User: What surface does this nanobody cover on its target, a flagellar export chaperone from Pseudomonadota?

The target sequence: MNSAQTLMTYDAILAITGKMLAAAQNNKWDQLILLEQECRKLTDLLIKHDPEPILDKELLQKKVKIINQILADDAQIKAITEPWMIKLQDMLNANGHTRNLQHAYQPINNM

The starting nanobody: DVQLQASGGGSVQAGGSLRLSCVASQNLLLFVRLGWYRQVPGSQRERVALIVITRTELAGSVEGRFTISRDNAKNSIYLQMNNLKPEDSAVYYCRARAASVYWGQGTQVTVSS

Co-folded model of the target and the binder:
């Protein structure tokens, strides 16, 4: 991936994390799950295709700003969803809808 | 230009835990890919854990026992190692990719039976 494609990918991830945060804040859990799946497709590209380094100073500063905001959105989403996912797991054990919760439940084994 | 300082290694009994730290001399947001590698003498370095933005990946041999994390305010990444086994004994190196690849100096982990 070249520098322009890489920055477009970062911008697309940021757009999705912004929508994910709004969905979490408004208790739109089905929408949040779909948006997480879209975000994962983009981050899979960055994992699979190690991007070329950005050498231009102005583009590098732009990358840093975008990534910082992505991480801020992600932290807020996790702060909202982590306690809710525990509560929802308890409710869904009575109703058998565990597939969506297994994905969200795994990241914190020792808390 | 960029320095990575690894620490937190030591000797521990099997089943024990250690937490490795790697402090960068520059802003972690400059790096898309951050990770931990380990090396046993006579072998190549193998990837143990990777962070790409919000995503983390662990080697299958350590999945469920190790956790990688970052703290941008401290310019640091961490490797929490639980339920350590003798086969986890190695020198652990942090790695960061920007314009170039940068390696930490390594920290020795020794797990005894």
């Amino acid at each position: 991936m070249n520098s322009a494609q890489t920055l477009m990918t970062y911008d697309a991830i940021l757009a999705i994390t912004g929508k994910m945060l709004a969905a979490a804040q408004n208790n739109k859990w089905d929408q949040l799950i779909l948006l997480e799946q879209e975000c994962r497709k983009l981050t899979d590209l960055l994992i699979k295709h190690d991007p070329e380094p950005i050498l231009d100073k102005e583009l590098l500063q732009k990358k840093v700003k975008i990534i910082n905001q992505i991480l801020a959105d992600d932290a807020q989403i996790k702060a909202i969803t982590e306690p809710w996912m525990i509560k929802l797991q308890d409710m869904l054990n009575a109703n058998g809808h565990t597939r969506n919760l297994q994905h969200a439940y795994q990241p914190i084994n020792n808390m | 230009d960029v320095q990575l300082q690894a620490s937190g290694g030591g000797s521990v009994q099997a089943g024990g835990s250690l937490r490795l730290s790697c402090v960068a001399s520059q802003n972690l947001l400059l790096f898309v890919r951050l990770g931990w590698y380990r090396q046993v003498p006579g072998s190549q370095r193998e990837r143990v854990a990777l962070i790409v933005i919000t995503r983390t990946e662990l080697a299958g041999s350590v999945e469920g026992r190790f956790t990688i994390s970052r703290d941008n305010a401290k310019n640091s990444i961490y490797l929490q190692m639980n339920n350590l086994k003798p086969e986890d004994s190695a020198v652990y190196y942090c790695r960061a990719r920007a314009a170039s690849v940068y390696w930490g100096q390594g920290t020795q982990v020794t797990v005894s039976s």

Reply: It covers a mostly helical face and an adjoining loop, a mix of nonpolar and charged side chains. Every structure and binding outcome here is a computer prediction, with nothing measured. Numbering is sequential along each chain, with no antibody scheme. Each step is compared with the parent, the best design so far. Mutated residues are always the binder's, and the residues they touch are the target's.

User: The first step combines V32->I, R55->L and R97->L. V32 rests on K63, R97 pairs with D50, and R55 lies along R40, T43 and I47, hydrogen-bonding to T43 and pairing with D44. Is the association predicted to weaken or strengthen?

Reply: To weaken greatly, so the parent stays. No reliable pose emerges. Losing two positive charges that face target aspartates is a plausible cause, though the three mutations are not separated.

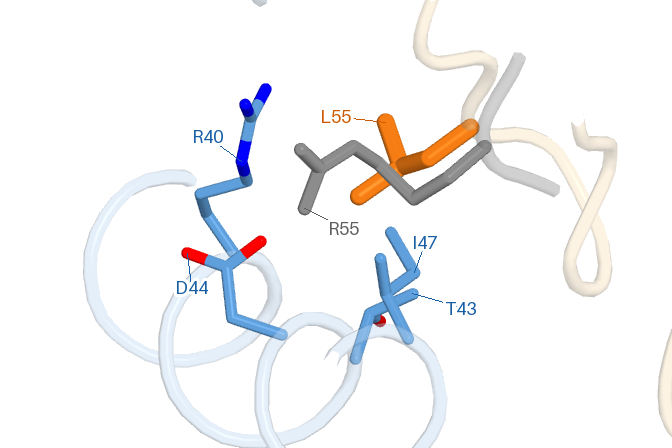
R55->L near target R40, T43, D44 and I47, with the old side chain gray, the new one orange and target residues blue. Dashes in these pictures mark polar contacts in a single prediction; the text goes by what most predictions agree on, which may be fewer bonds.

User: Take I53->P with R55->K, both in CDR2. I53 sits against Y10, L46 and I70. Would these be expected to raise or lower binding?

Reply: Lower it, most likely. Lysine keeps the D44 salt bridge but loses the hydrogen bond to T43, and proline touches only I67. Thinner nonpolar packing or the missing bond could be responsible.

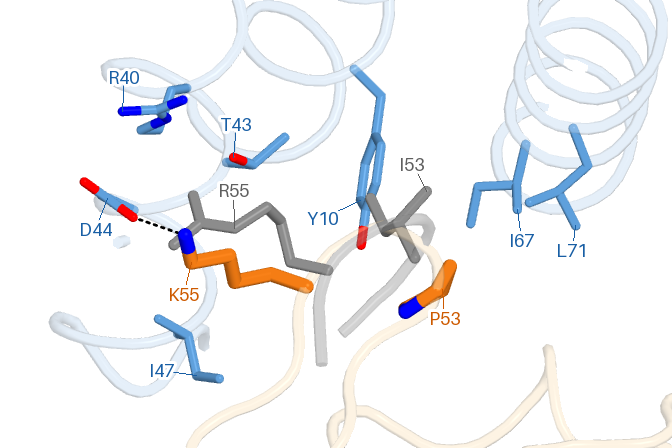
I53->P and R55->K among target Y10, T43, D44, I47 and I67.

User: Next are L29->S in CDR1 and A98->F in CDR3. L29 leans on V64 and N68, while A98 just grazes P53. Might this variant be expected to bind more poorly?

Reply: No; it should bind better, and it becomes the parent. Serine hydrogen-bonds to N68 and, through the backbone, to K63, while touching V64 and I67. Phenylalanine reaches P53, L55 and L60. A polar partner for the asparagine and a ring on a nonpolar patch both make sense, so the credit cannot be divided.

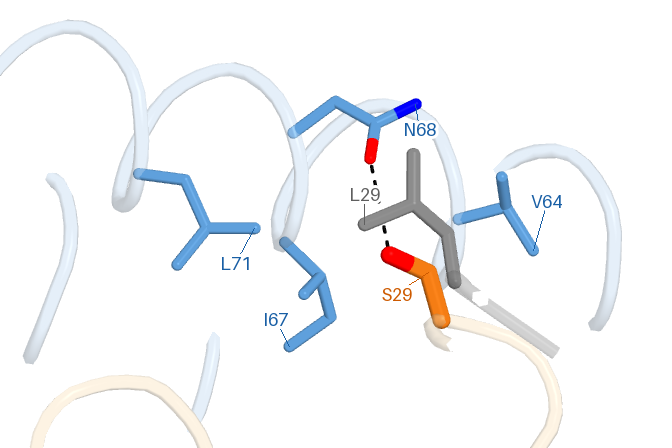
L29->S beside target V64, I67 and N68.

User: Now V32->G, I53->L and A99->G. In this parent V32 contacts P51 and P53, I53 contacts Y10, L46, I67 and I70, and A99 brushes P53. Is modelled binding tightened or loosened?

Reply: Tightened, by the look of it, and all three are carried forward. L53 exchanges L46 for I13 and keeps its other neighbours. G99 makes a backbone hydrogen bond to E52, while G32 has little contact. Leucine may fit the hydrophobic patch better, or the glycines may let the loops settle.

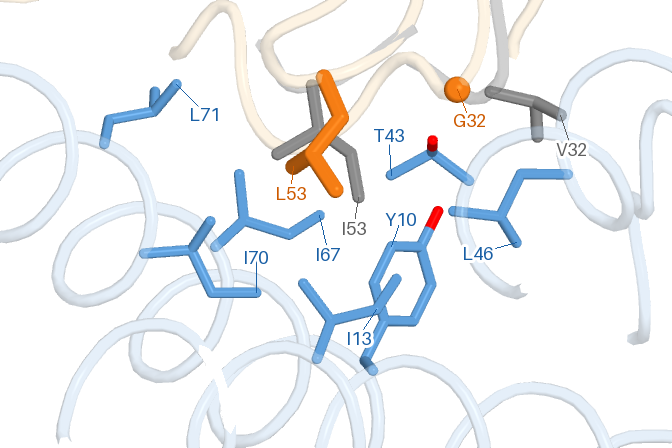
I53->L and V32->G, with target Y10, I13, L46, I67 and I70.

User: R97 now forms salt bridges with D50 and E52 and bonds to the D50 backbone. Does R97->Q weaken or strengthen the predicted association?

Reply: Weakens it. Glutamine contacts P51 and bonds to its backbone, but both salt bridges disappear. The pose shifts, and binder S29 loses its bond to target N68. This lone mutation suggests that the acidic loop wants a positive charge opposite it.

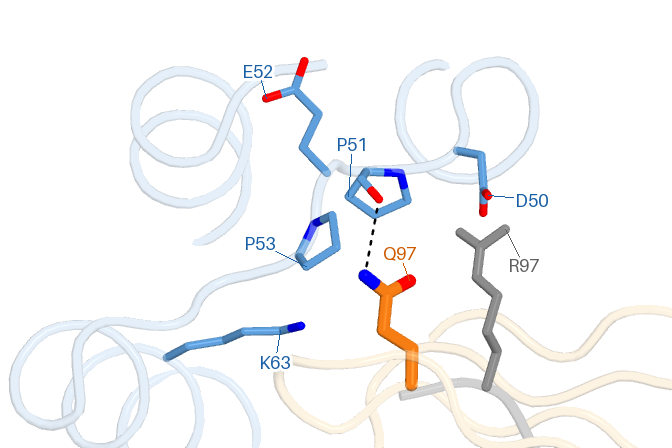
R97->Q by target D50, P51 and E52.

User: Consider R33->W with F98->V. R33, in CDR1, pairs with D50 and hydrogen-bonds to the I47 backbone, and F98 rests on L60. Should binding rise or fall?

Reply: It is predicted to fall steeply. Tryptophan lies against L46, I47 and D50, valine still reaches L60, and the binder shifts position. Nonpolar bulk probably cannot replace arginine's salt bridge and hydrogen bond, though losing the ring at 98 may also matter.

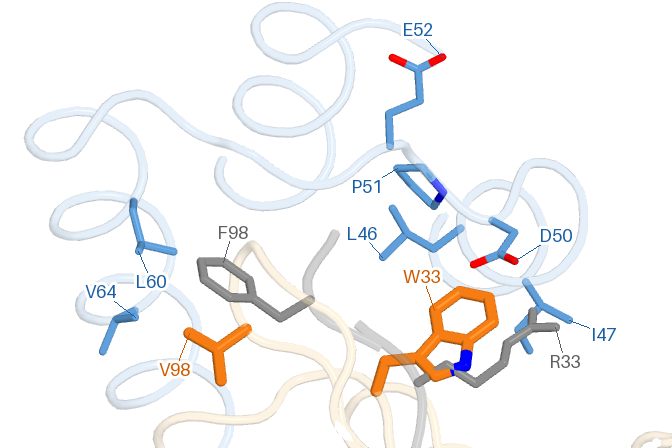
R33->W and F98->V near target L46, I47, D50 and L60.

User: What about R33->M with V52->T? R33 has those same partners, and V52 nestles against L46 and I47. Might binding be poorer?

Reply: Yes, far poorer binding is expected, with no dependable pose to inspect. Methionine cannot pair with D50, and threonine brings a hydroxyl to a greasy spot. Either could be costly.

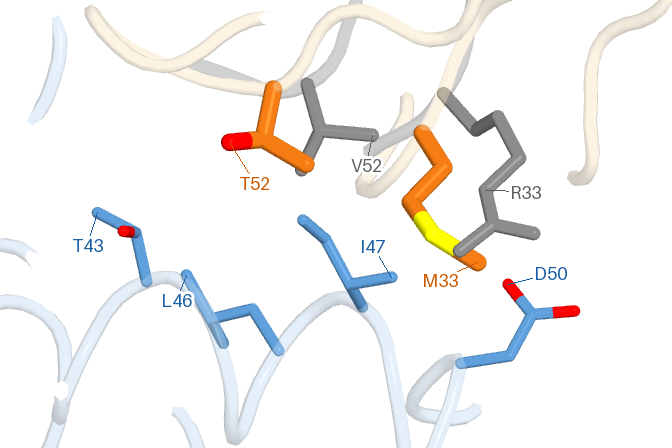
R33->M and V52->T near target L46, I47 and D50.

User: With R97->K, where the arginine engages D50 and E52, is binding tightened or loosened?

Reply: Tightened, in the prediction, so this is the new parent. Lysine keeps both salt bridges, although the bond to the D50 backbone goes. Set beside glutamine, that points to charge as the essential feature. The contacts do not explain why lysine surpasses arginine.

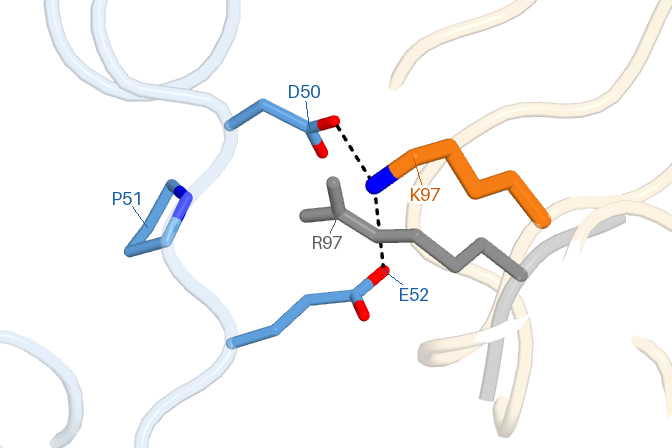
R97->K facing target D50, P51 and E52.

User: Then come S29->A, T56->Q and G99->S. S29 touches I67 and bonds to N68, T56 skims N109, and G99 has its backbone bond to E52. Is the association weaker or stronger?

Reply: Much weaker, as modelled. Alanine sits on V64 and I67 with no hydroxyl for N68, S99 hardly reaches E52, and Q56 finds no lasting partner. Binder framework residue N72 also loses a bond to target N68. The lost hydrogen bonds may together account for the drop.

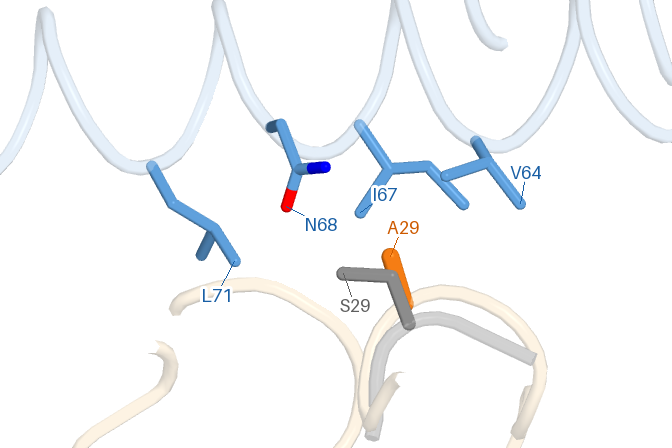
S29->A alongside target V64, I67 and N68.

User: L30 covers L60 and V64, and L53 sits among Y10, I13, I67 and I70. Would L30->Y with L53->R raise or lower binding?

Reply: Lower it sharply, the prediction says. Tyrosine keeps only V64. Arginine gains a hydrogen bond to T43 and a salt bridge with D74, but leaves Y10 and I67, and the pose moves. New polar links apparently do not repay the disturbed hydrophobic packing.

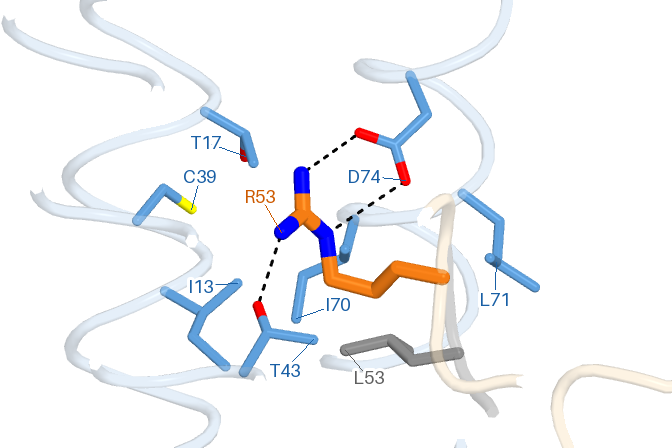
L53->R amid target I13, T43, I70 and D74.

User: Try R33->P with T56->A. R33 holds I47 and D50, and T56 is at the fringe, by N109. Is poorer binding expected?

Reply: Yes, much poorer. Proline scarcely reaches L46 and D50, and A56 has no stable contact. Binder K97 also loses its salt bridge with target E52. Since T56 touches so little, removing the arginine is the likelier cause, and proline may also distort CDR1.

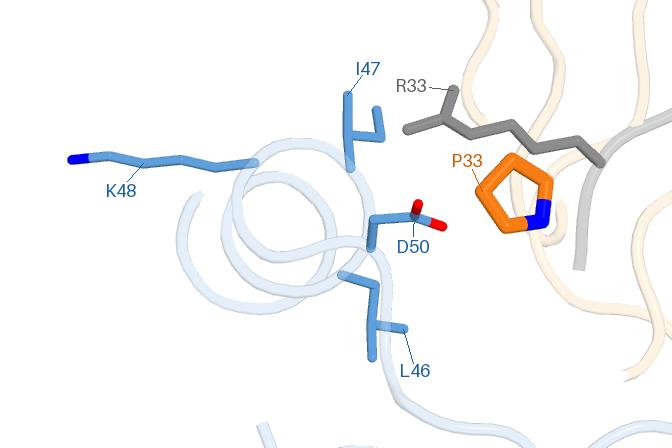
R33->P near target L46, I47 and D50.

User: With S29->K alone, replacing the serine that touches I67 and bonds to N68, does binding tighten or loosen?

Reply: It is predicted to loosen a great deal. Lysine merely leans on N68. Elsewhere, binder L30 leaves target L60, binder L53 leaves target I70, and binder N72 loses its bond to target N68. A long, charged side chain seems to unsettle a site that accommodates a small hydroxyl.

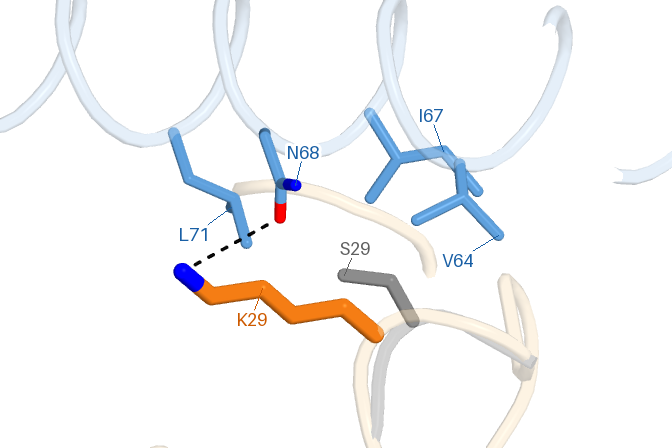
S29->K next to target V64, I67 and N68.

User: Now S29->L, T56->I and K97->Q, which replace the partners of N68, N109 and the acidic pair D50 and E52. Do they weaken or strengthen the computed association?

Reply: They weaken it. Leucine rests on V64 and N68 without a hydrogen bond, I56 makes no consistent contact, and glutamine only grazes D50. That agrees with the earlier cost of neutralizing position 97, though the leucine may contribute.

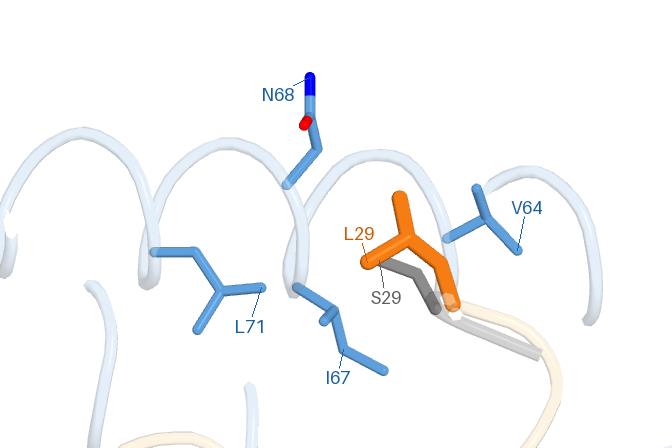
S29->L against target V64, I67 and N68.

User: Would L53->Y with T56->Q be expected to raise or lower binding? L53 occupies the patch around I13 and I70, and T56 brushes N109.

Reply: Lower it, and by a lot. Tyrosine hydrogen-bonds to Y10 and touches L46 and I67, but gives up I13 and I70. Q56 again has no steady partner. Binder V52 and F98 also lose target L46 and L60, respectively. The rigid ring may fit this patch less well than a branched aliphatic side chain.

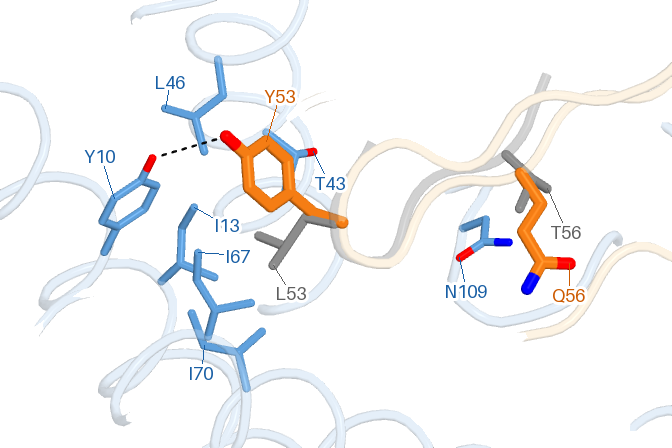
L53->Y and T56->Q, with target Y10, I13, I67, I70 and N109.

User: Next, S29->L, L53->E and R55->I. The old residues bond to N68, cover the Y10 patch and pair with D44, respectively. Might this variant bind more poorly?

Reply: Yes, it is expected to bind far more poorly, and no trustworthy pose is found. Glutamate would put a charge among nonpolar residues, while the other two mutations remove polar links. Their shares cannot be told apart.

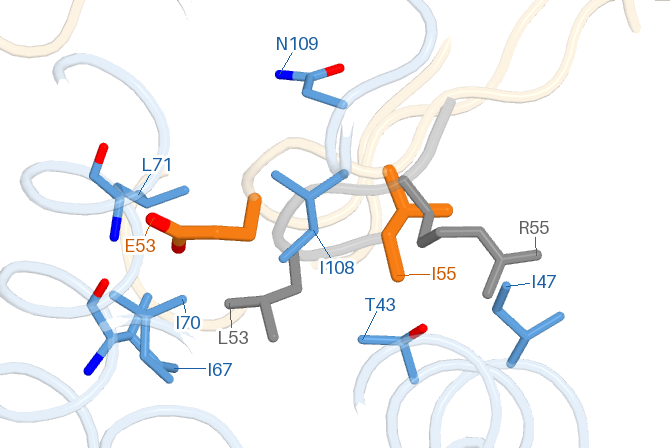
L53->E and R55->I, laid onto the parent's pose, near target T43, I47, I67 and I70.

User: N27 lightly touches V64 and N68, T56 lightly touches N109, and R55 engages R40, T43, D44 and I47. With N27->H, R55->I and T56->S, is binding tightened or loosened?

Reply: Greatly loosened, by the look of the prediction. Histidine stays as peripheral as asparagine, and S56 holds no contact. Isoleucine touches R40 and T43 but loses I47, the hydrogen bond and the D44 salt bridge. Binder K97 and G99 also lose their polar links to target E52. Position 55 is the main suspect: arginine seems to suit it despite the like charge of target R40 nearby.

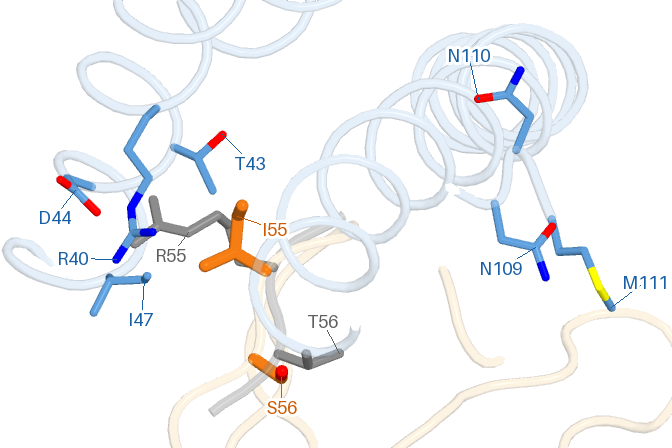
R55->I and T56->S near target R40, T43, D44, I47 and N109.

User: T54, in CDR2, rests against D74. Does T54->R weaken or strengthen the association?

Reply: It is predicted to weaken it. Arginine forms salt bridges with E36 and D74, yet neighbouring binder R55 loses its hydrogen bond to target T43. Disturbing that neighbour, or the cost of immobilizing a long side chain, may outweigh the new pairs.

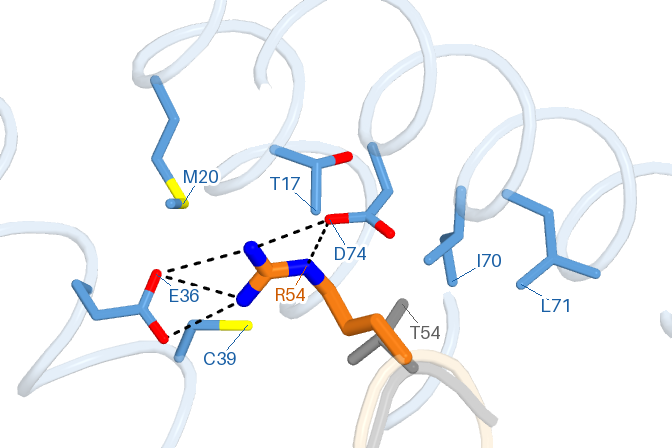
T54->R near target E36 and D74.

User: Which design comes out best overall?

Reply: The parent established by R97->K, which also carries L29->S, V32->G, I53->L, A98->F and A99->G. It is predicted to bind far better than the start, with a confidently modelled interface.

Its sequence: DVQLQASGGGSVQAGGSLRLSCVASQNLSLFGRLGWYRQVPGSQRERVALIVLTRTELAGSVEGRFTISRDNAKNSIYLQMNNLKPEDSAVYYCRAKFGSVYWGQGTQVTVSS

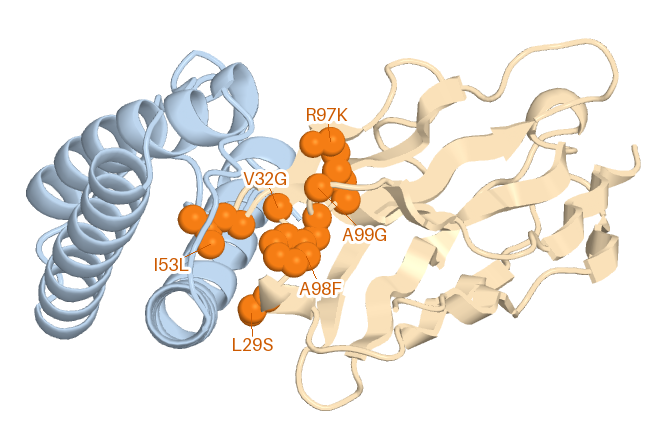
The whole final complex, with the target pale blue, the binder pale orange and side chains that differ from the start as orange spheres.

User: What does this target want from a binder?

Reply: The predictions favor positive charges facing its acidic residues: binder R33 at target D50, binder R55 at target D44, and binder K97 at target D50 and E52. The evidence is cleanest at 97, because 33 and 55 change only alongside other positions.

They also favor nonpolar packing, with binder L53 among target Y10, I13, I67 and I70, binder V52 on target L46 and I47, and binder L30 and F98 around target L60. Small residues complete the fit: binder S29 hydrogen-bonds to target N68, and the backbone of binder G99 to target E52.

They disfavor removing those three charges, putting proline, tyrosine or a charged residue at binder position 53, and placing lysine at 29 or arginine at 54. No replacement tried at 56 finds a steady contact. An extra salt bridge appears to be a poor trade here when it disturbs the contacts around it.